Nanobody variants against Crk-like protein

The target is Crk-like protein, with this sequence: GSSGSSGPLPSTQNGPVFAKAIQKRVPCAYDKTALALEVGDIVKVTRMNINGQWEGEVNGRKGLFPFTHVKIFDPQNPDENESGPSSG

The starting nanobody, numbered sequentially like the target, is: QVQLQESGGGLVQPGGSLRLSCAASGSDYELLMMGWYRQAPGKQREQVATIIWVTIELYADSVKGRFTISRDNAKNTVYLQMNSLKPEDTAVYYCNAIYRGDDGPIYESWGQGTQVTVSS

Predicted structure:
């Protein structure tokens, strides 16, 4: 049956989308356009190119990164899998 | 590996509509991206529409407002609803998927293509 899937999309058109890095990325030293990533970095996604090379910002650094290295992060639903800090 | 099967192509008049389907088969993978490319005679293949994970729909400027991509996760099938078709939409449409295998690496698969012809 019809799913009614026309409901609201994530607000990618109206503001930045946040994503959490799931894979470390070490760009070549001479590649000024690439965004370095560490696992757990929160990326402010500023442009989603259709080819999967997205533009974003981490700690004030801007650059391009592949979407396969992140997962969408909803700030109103924080990562429920995050452990407490007590055991490490 | 993921195998892709397209369907739904055909001949349609300008202003008409078609819906393409692409079913992904196989097991033990996580679909990261599915989408559609097209190639008209004498032109380079171009990306048309992409759905990333299950929520992020991205479109080429030339089709925004006319084409809609959607995904049925239960069937691992993506659809391209093409409305207000124009002769310049005539092309072979290819389904593409990027997925993570259960062994961890990222893989890419392509369908064989389905012809869409828009002419009066």
């Amino acid at each position: 049956g019809s799913s009614g899937s026309s409901g609201p999309l994530p607000s990618t058109q109206n503001g930045p989308v946040f994503a959490k890095a799931i894979q470390k990325r070490v760009p070549c030293a001479y590649d000024k356009t690439a965004l370095a990533l560490e696992v757990g970095d929160i990326v402010k996604v500023t442009r989603m190119n259709i080819n999967g090379q997205w533009e974003g910002e981490v700690n004030g650094r801007k650059g391009l990164f592949p979407f396969t290295h992140v997962k969408i992060f909803d700030p109103q639903n924080p990562d429920e899998n995050e452990s407490g800090p007590s055991s490490g | 590996q993921v195998q892709l099967q397209e369907s739904g192509g055909g001949l349609v008049q300008p202003g008409g509509s078609l819906r393409l389907s692409c079913a992904a088969s196989g097991s033990d993978y996580e679909l990261l991206m599915m989408g559609w490319y097209r190639q008209a005679p004498g032109k380079q293949r171009e990306q048309v529409a992409t759905i990333i994970w299950v929520t992020i729909e991205l479109y080429a400027d030339s089709v925004k407002g006319r084409f809609t991509i959607s995904r049925d996760n239960a069937k691992n099938t993506v659809y391209l609803q093409m409305n207000s078709l124009k002769p310049e939409d005539t092309a072979v449409y290819y389904c593409n998927a990027i997925y993570r295998g259960d062994d961890g690496p990222i893989y890419e698969s392509w369908g064989q293509g389905t012809q869409v012809t828009v002419s009066s």

Every structure and every effect on binding described here comes from computation rather than experiment.

The first trial is W53M/R100Y. The binder's W53, in CDR2, lies against the target's W54, F67, V70, K71 and I72, while R100, in CDR3, hydrogen-bonds to the backbone of the target's T68. The prediction for this variant is a loss in affinity, so the starting design stays. The variant has no reliable modelled pose. Losing either a broad aromatic face or a hydrogen-bond donor could be responsible, and the pair cannot separate the two.

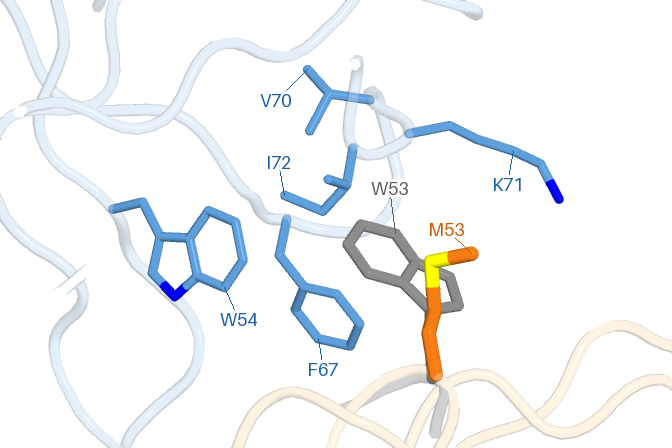
W53M, with the variant laid onto the earlier pose, shows the old side chain in gray, the new one in orange and the target's W54, F67, V70, K71 and I72 in blue. Here and below, any dashes link polar atoms that lie close in one sampled model; a bond that most other predictions lack is treated as absent in the text.

Next, W53F alone puts a smaller ring against those five target residues. The W53F variant is predicted to bind better and becomes the best design so far. F53 touches the same five, so the contacts do not explain the gain. Possibly a compact, wholly nonpolar ring fits this largely hydrophobic patch more comfortably than an indole.

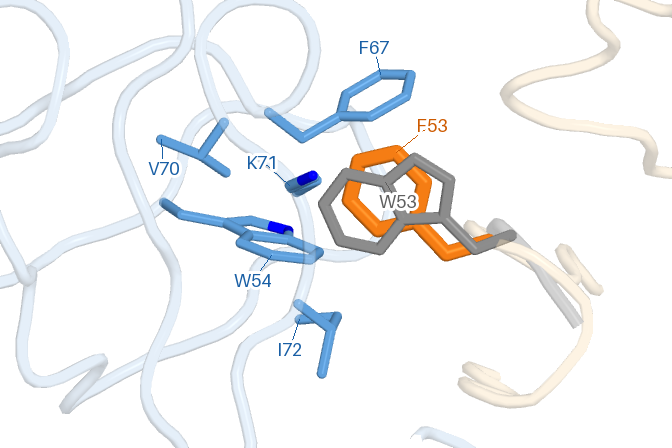
W53F is shown by the target's W54, F67, V70, K71 and I72, with the old binder laid onto the new pose.

L32R changes a CDR1 leucine that rests on the target's F67 and T68, both in a helix. The computation classes this mutant as strongly affinity-reducing, and L32 stays. No dependable pose emerges. A likely reason is that a long, charged side chain is costly to bury where leucine offers F67 a nonpolar partner.

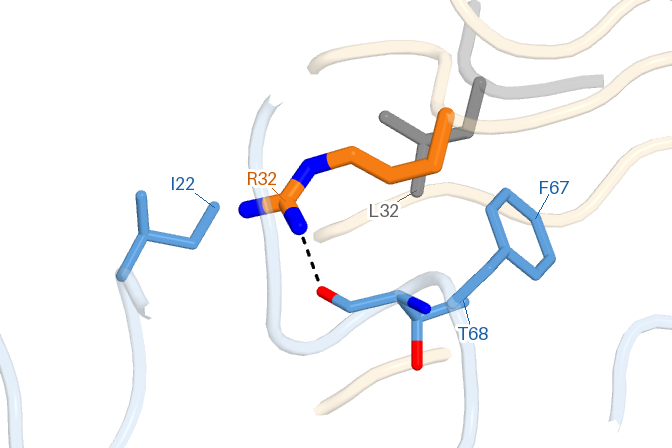
L32R is shown with the target's I22, F67 and T68.

M33A shortens the neighbouring CDR1 residue, which also touches the target's F67. In the modelling, M33A looks like an improvement, and it is carried forward. A33 still reaches F67 with only a methyl group. This suggests that methionine is longer than the space requires, and that trimming it eases crowding around the ring.

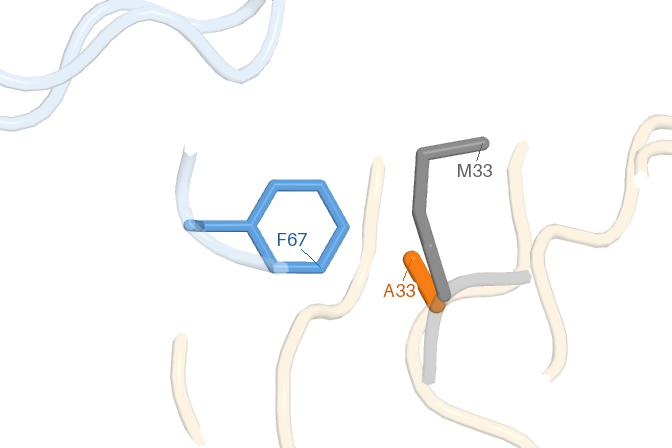
M33A is shown with the target's F67.

L31D/I56Y pairs a CDR1 leucine that has no lasting target contact with a CDR2 isoleucine that touches the target's M48, W54 and I72. A gain in affinity is predicted, and both changes enter the best design so far. D31 also stays off the target. Y56 keeps M48 and I72 and exchanges W54 for the target's P10, which the binder's L58 now touches too, while the binder's L32 loses T68. A tyrosine ring against proline is a plausible source of the gain, although this trial isolates neither change.

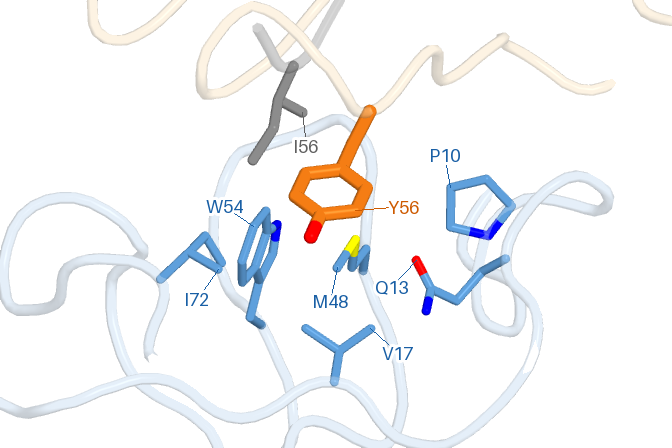
I56Y is shown with the target's P10, Q13, V17, M48, W54 and I72.

Y56I/E57P restores isoleucine where tyrosine meets the target's P10, M48 and I72, and puts proline in place of a CDR2 glutamate that only grazes P10. This variant is expected to bind worse, and neither change is kept. I56 holds M48 and I72, but binder positions 56, 57 and 58 all lose P10. That fits a useful role for the P10 contact, though the new proline could also be straining the loop.

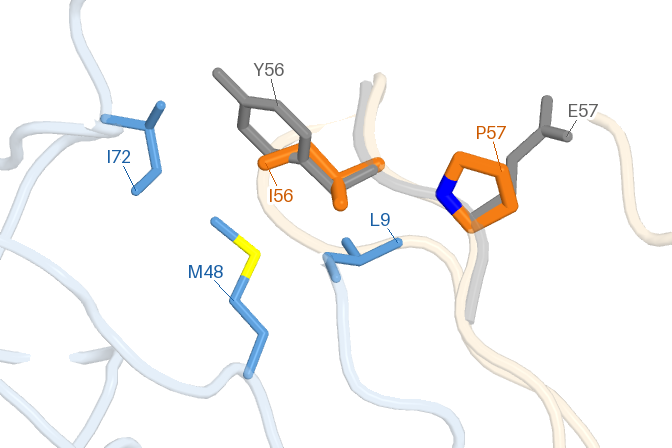
Y56I/E57P is shown by the target's L9, M48 and I72, with the old binder laid onto the new pose.

Y56H tries a different ring at the same position, where tyrosine spans the target's P10, M48 and I72. Its predicted effect is sharply affinity-reducing, so Y56 remains. The pose shifts, H56 retains only M48, and the binder's L58 again loses P10. Aromatic character alone seems insufficient: histidine is probably too short and too polar to bridge these nonpolar residues.

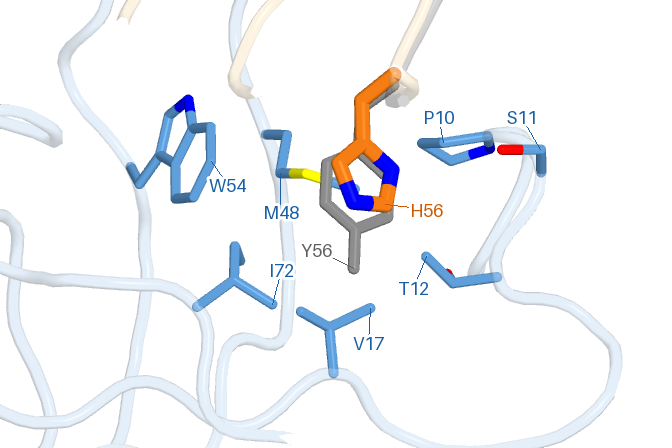
Y56H is shown with the target's P10, S11, T12, V17, M48, W54 and I72.

L32G removes the CDR1 side chain that covers part of the target's F67. As modelled, the mutant looks like a step backward and is set aside. G32 only brushes F67, and the binder's L58 loses P10. The binder's R100 gains a contact with the target's I22 and a hydrogen bond to Q23, evidently without making up the difference. Taken with L32R, this suggests that position 32 needs nonpolar bulk, although glycine may also loosen the loop.

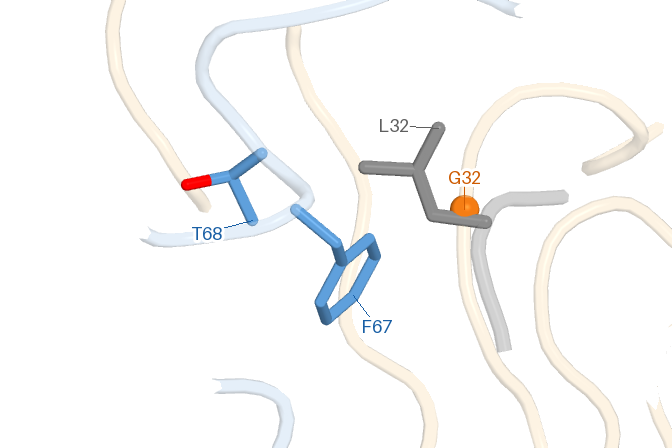
L32G is shown with the target's F67 and T68.

F53L replaces the CDR2 ring that now sits against the target's W54, F67, V70 and I72. The prediction is a large loss in affinity, and F53 stays. L53 keeps three of those partners but no longer reaches V70. Hydrophobicity alone appears inadequate here. The comparisons with leucine and tryptophan suggest a site that suits a flat ring of moderate size, next to the target's own aromatic residues.

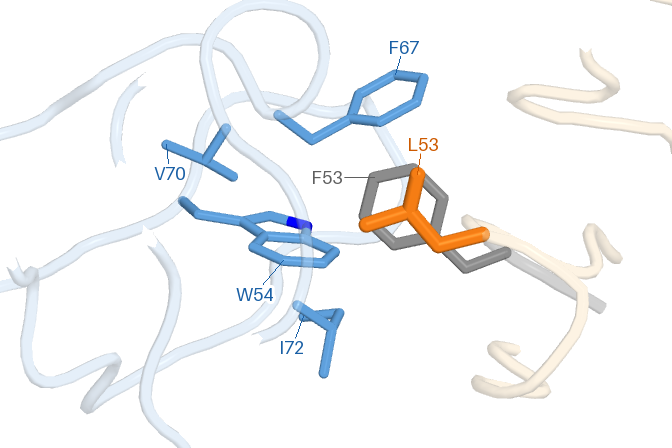
F53L is shown with the target's W54, F67, V70 and I72.

Y56W/L58E changes two CDR2 residues that share the target's P10 and M48, with Y56 also touching I72 and L58 touching I50. The variant is predicted to bind far worse and is dropped. Its pose is too uncertain to give contacts. Tryptophan may be too bulky, glutamate may bring an unpaired charge onto a nonpolar surface, or both may contribute.

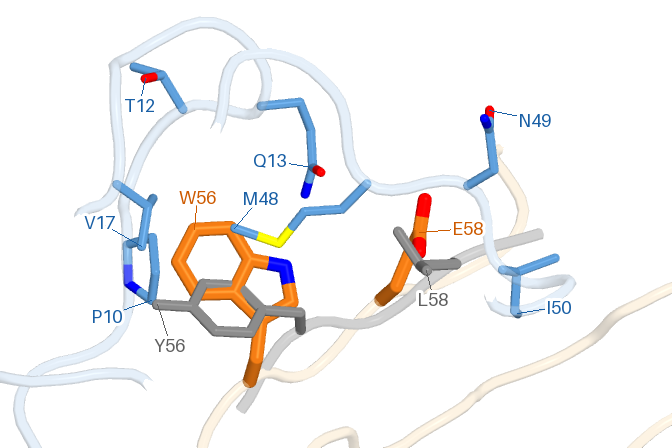
Y56W/L58E is shown with the target's P10, T12, Q13, V17, M48, N49 and I50.

D28N/I52F combines a CDR1 aspartate that makes no persistent contact with a CDR2 isoleucine lying against the target's W54 and F67. The pair is computed to be affinity-enhancing and gives the new best design so far. N28 stays clear of the target, while F52 keeps both aromatic partners and adds the target's I50 and G52. The larger ring probably fills space beside that loop, where glycine leaves room for a close approach. The contacts point to F52, but the removal of a charge at position 28 is not tested separately.

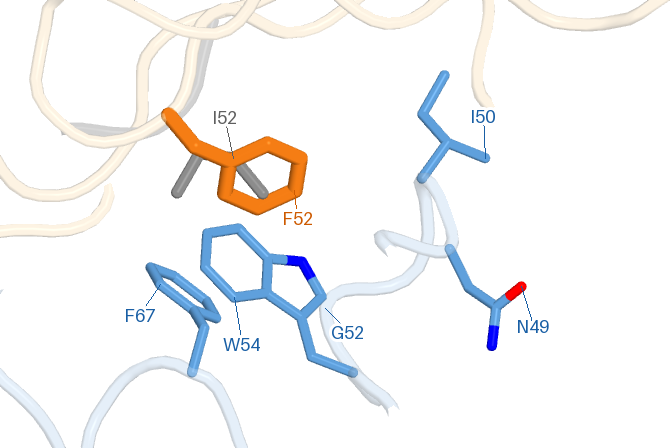
I52F is shown with the target's N49, I50, G52, W54 and F67.

I98M alters a CDR3 residue that touches the target's F67. On the prediction, it looks like a wash, and I98 is retained. M98 meets F67 as well, suggesting that a flexible nonpolar chain serves here about as well as a branched one.

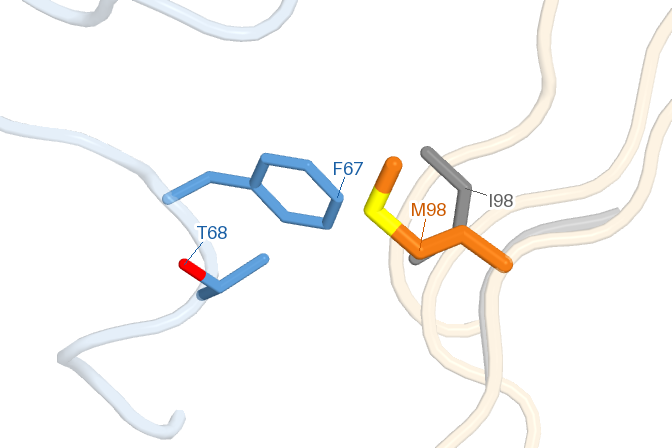
I98M is shown with the target's F67 and T68.

D102N removes the charge from a CDR3 residue that only skims the target's P85 and S86, near the end of its chain. Essentially no change in affinity is predicted, and D102 stays. N102 has no stable contact, so the original glancing one probably contributes little.

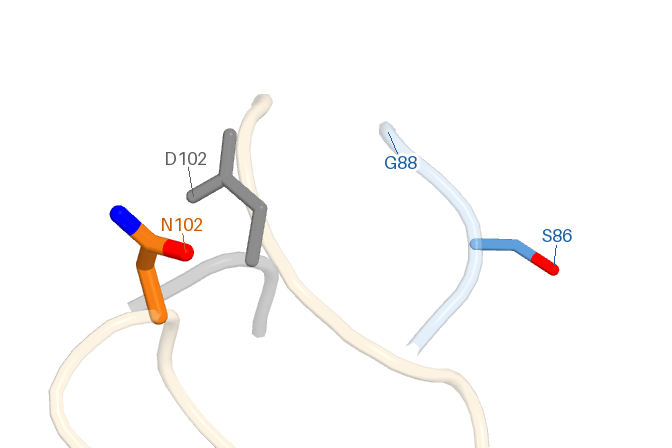
D102N is shown with the target's S86 and G88.

T50K/F52M changes two CDR2 residues: the binder's T50 grazes the target's I50, and F52 touches the target's I50, G52, W54 and F67. This variant is expected to bind worse and is not carried forward. K50 makes fuller contact with I50, but M52 loses G52, and the binder's framework residue Q47 loses its hydrogen bond to the I50 backbone. Lysine may disturb that bond, or methionine may fill the space less well than a ring; the two effects cannot be separated.

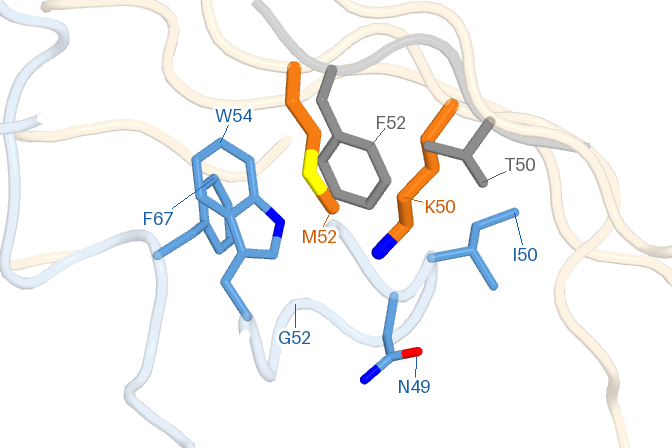
T50K/F52M is shown with the target's N49, I50, G52, W54 and F67.

R100L replaces the CDR3 arginine that hydrogen-bonds to the backbone of the target's T68. The mutant is predicted to be strongly affinity-reducing, so R100 remains. No trustworthy pose results, as with the earlier variant containing R100Y. This time the change is isolated, which suggests that arginine's long reach and hydrogen-bond donors help fix the binder in place. A leucine side chain cannot supply that bond.

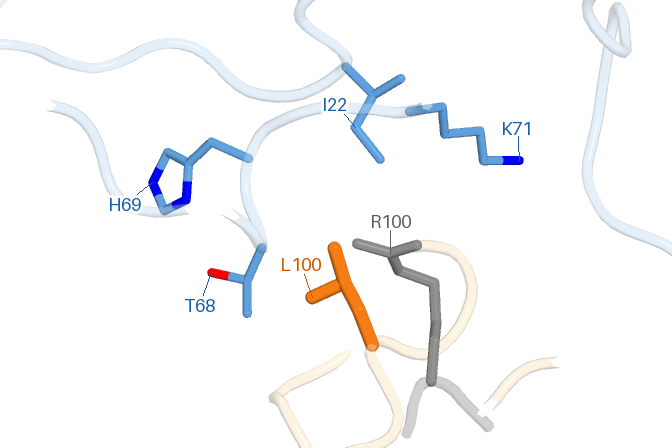
R100L is shown by the target's I22, T68, H69 and K71, with the variant laid onto the earlier pose.

D102Y puts a large aromatic side chain where the binder's aspartate lightly meets the target's P85 and S86. The modelled result is about even, and the change is not kept. Y102 finds no lasting partner. Together with D102N, this suggests a position at the edge of the interface where neither charge nor size matters much.

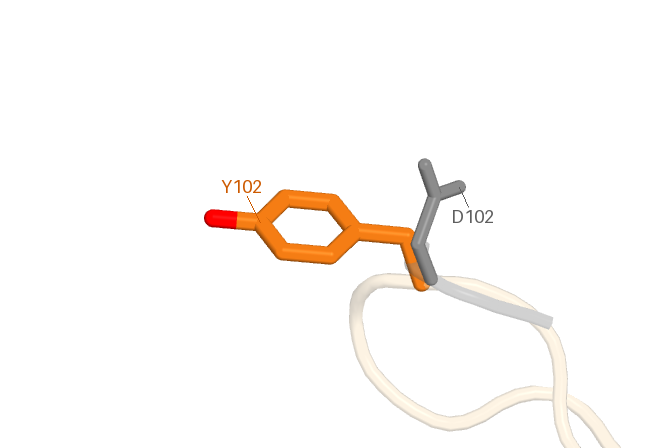
D102Y is shown with the old binder laid onto the new pose and no target residue close enough to draw.

N28E/I98L changes a CDR1 residue with no regular target contact and the CDR3 isoleucine beside the target's F67. Predicted affinity is about the same, so the best design so far stands. E28 remains off the target and L98 keeps F67. Barring effects that cancel, position 28 tolerates a charge and position 98 accepts another nonpolar chain of similar size.

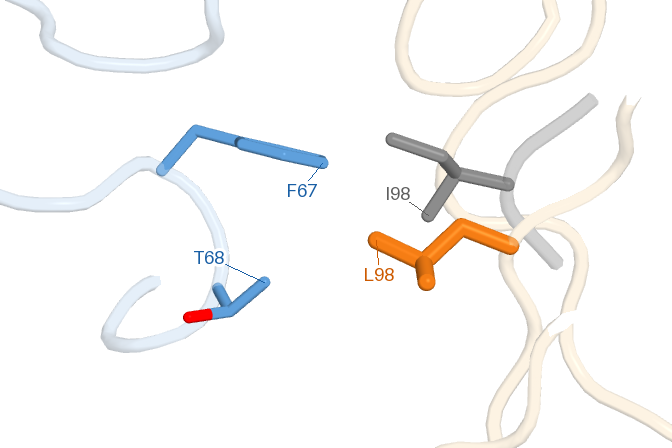
I98L is shown with the target's F67 and T68.

The best design overall is D28N/L31D/M33A/I52F/W53F/I56Y. It is predicted to bind far better than the start, and its interface is modelled with confidence. Its sequence is: QVQLQESGGGLVQPGGSLRLSCAASGSNYEDLAMGWYRQAPGKQREQVATIFFVTYELYADSVKGRFTISRDNAKNTVYLQMNSLKPEDTAVYYCNAIYRGDDGPIYESWGQGTQVTVSS

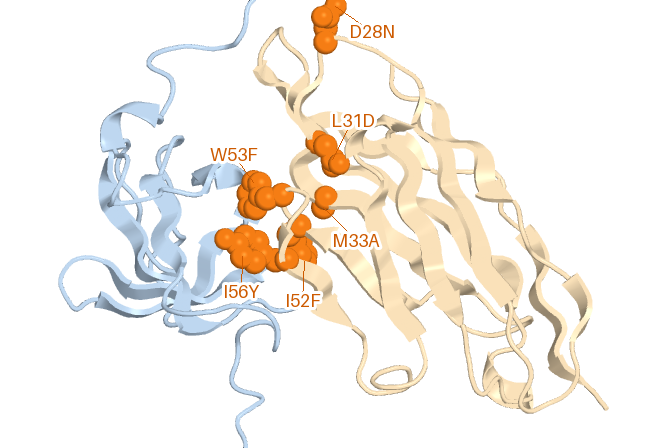
The final complex shows the target in pale blue, the binder in pale orange and the side chains that differ from the start as orange spheres.

The predictions favor a mostly nonpolar interface centred on the target's F67 and W54. Around F67 they favor leucine at binder position 32, a small residue at 33 and a medium nonpolar chain at 98. CDR2 does best with three rings: F52 against the target's I50, G52, W54 and F67; F53 against W54, F67 and I72; and Y56 against P10, V17, M48 and I72. The binder's L58 adds cover over P10, M48 and I50, and its I106 touches T68. The support for F52 and L58 comes from contacts and paired changes only.

Two hydrogen bonds to the target's backbone accompany this packing, from R100 to T68 and from Q47 to I50. The predictions strongly favor keeping R100, while Q47 is never changed directly. They argue against arginine or glycine at 32, leucine at 53, histidine at 56 and leucine at 100, and against the pairs Y56W/L58E and T50K/F52M. Binder positions 28 and 102 appear tolerant, with little predicted gain on offer from the changes tried.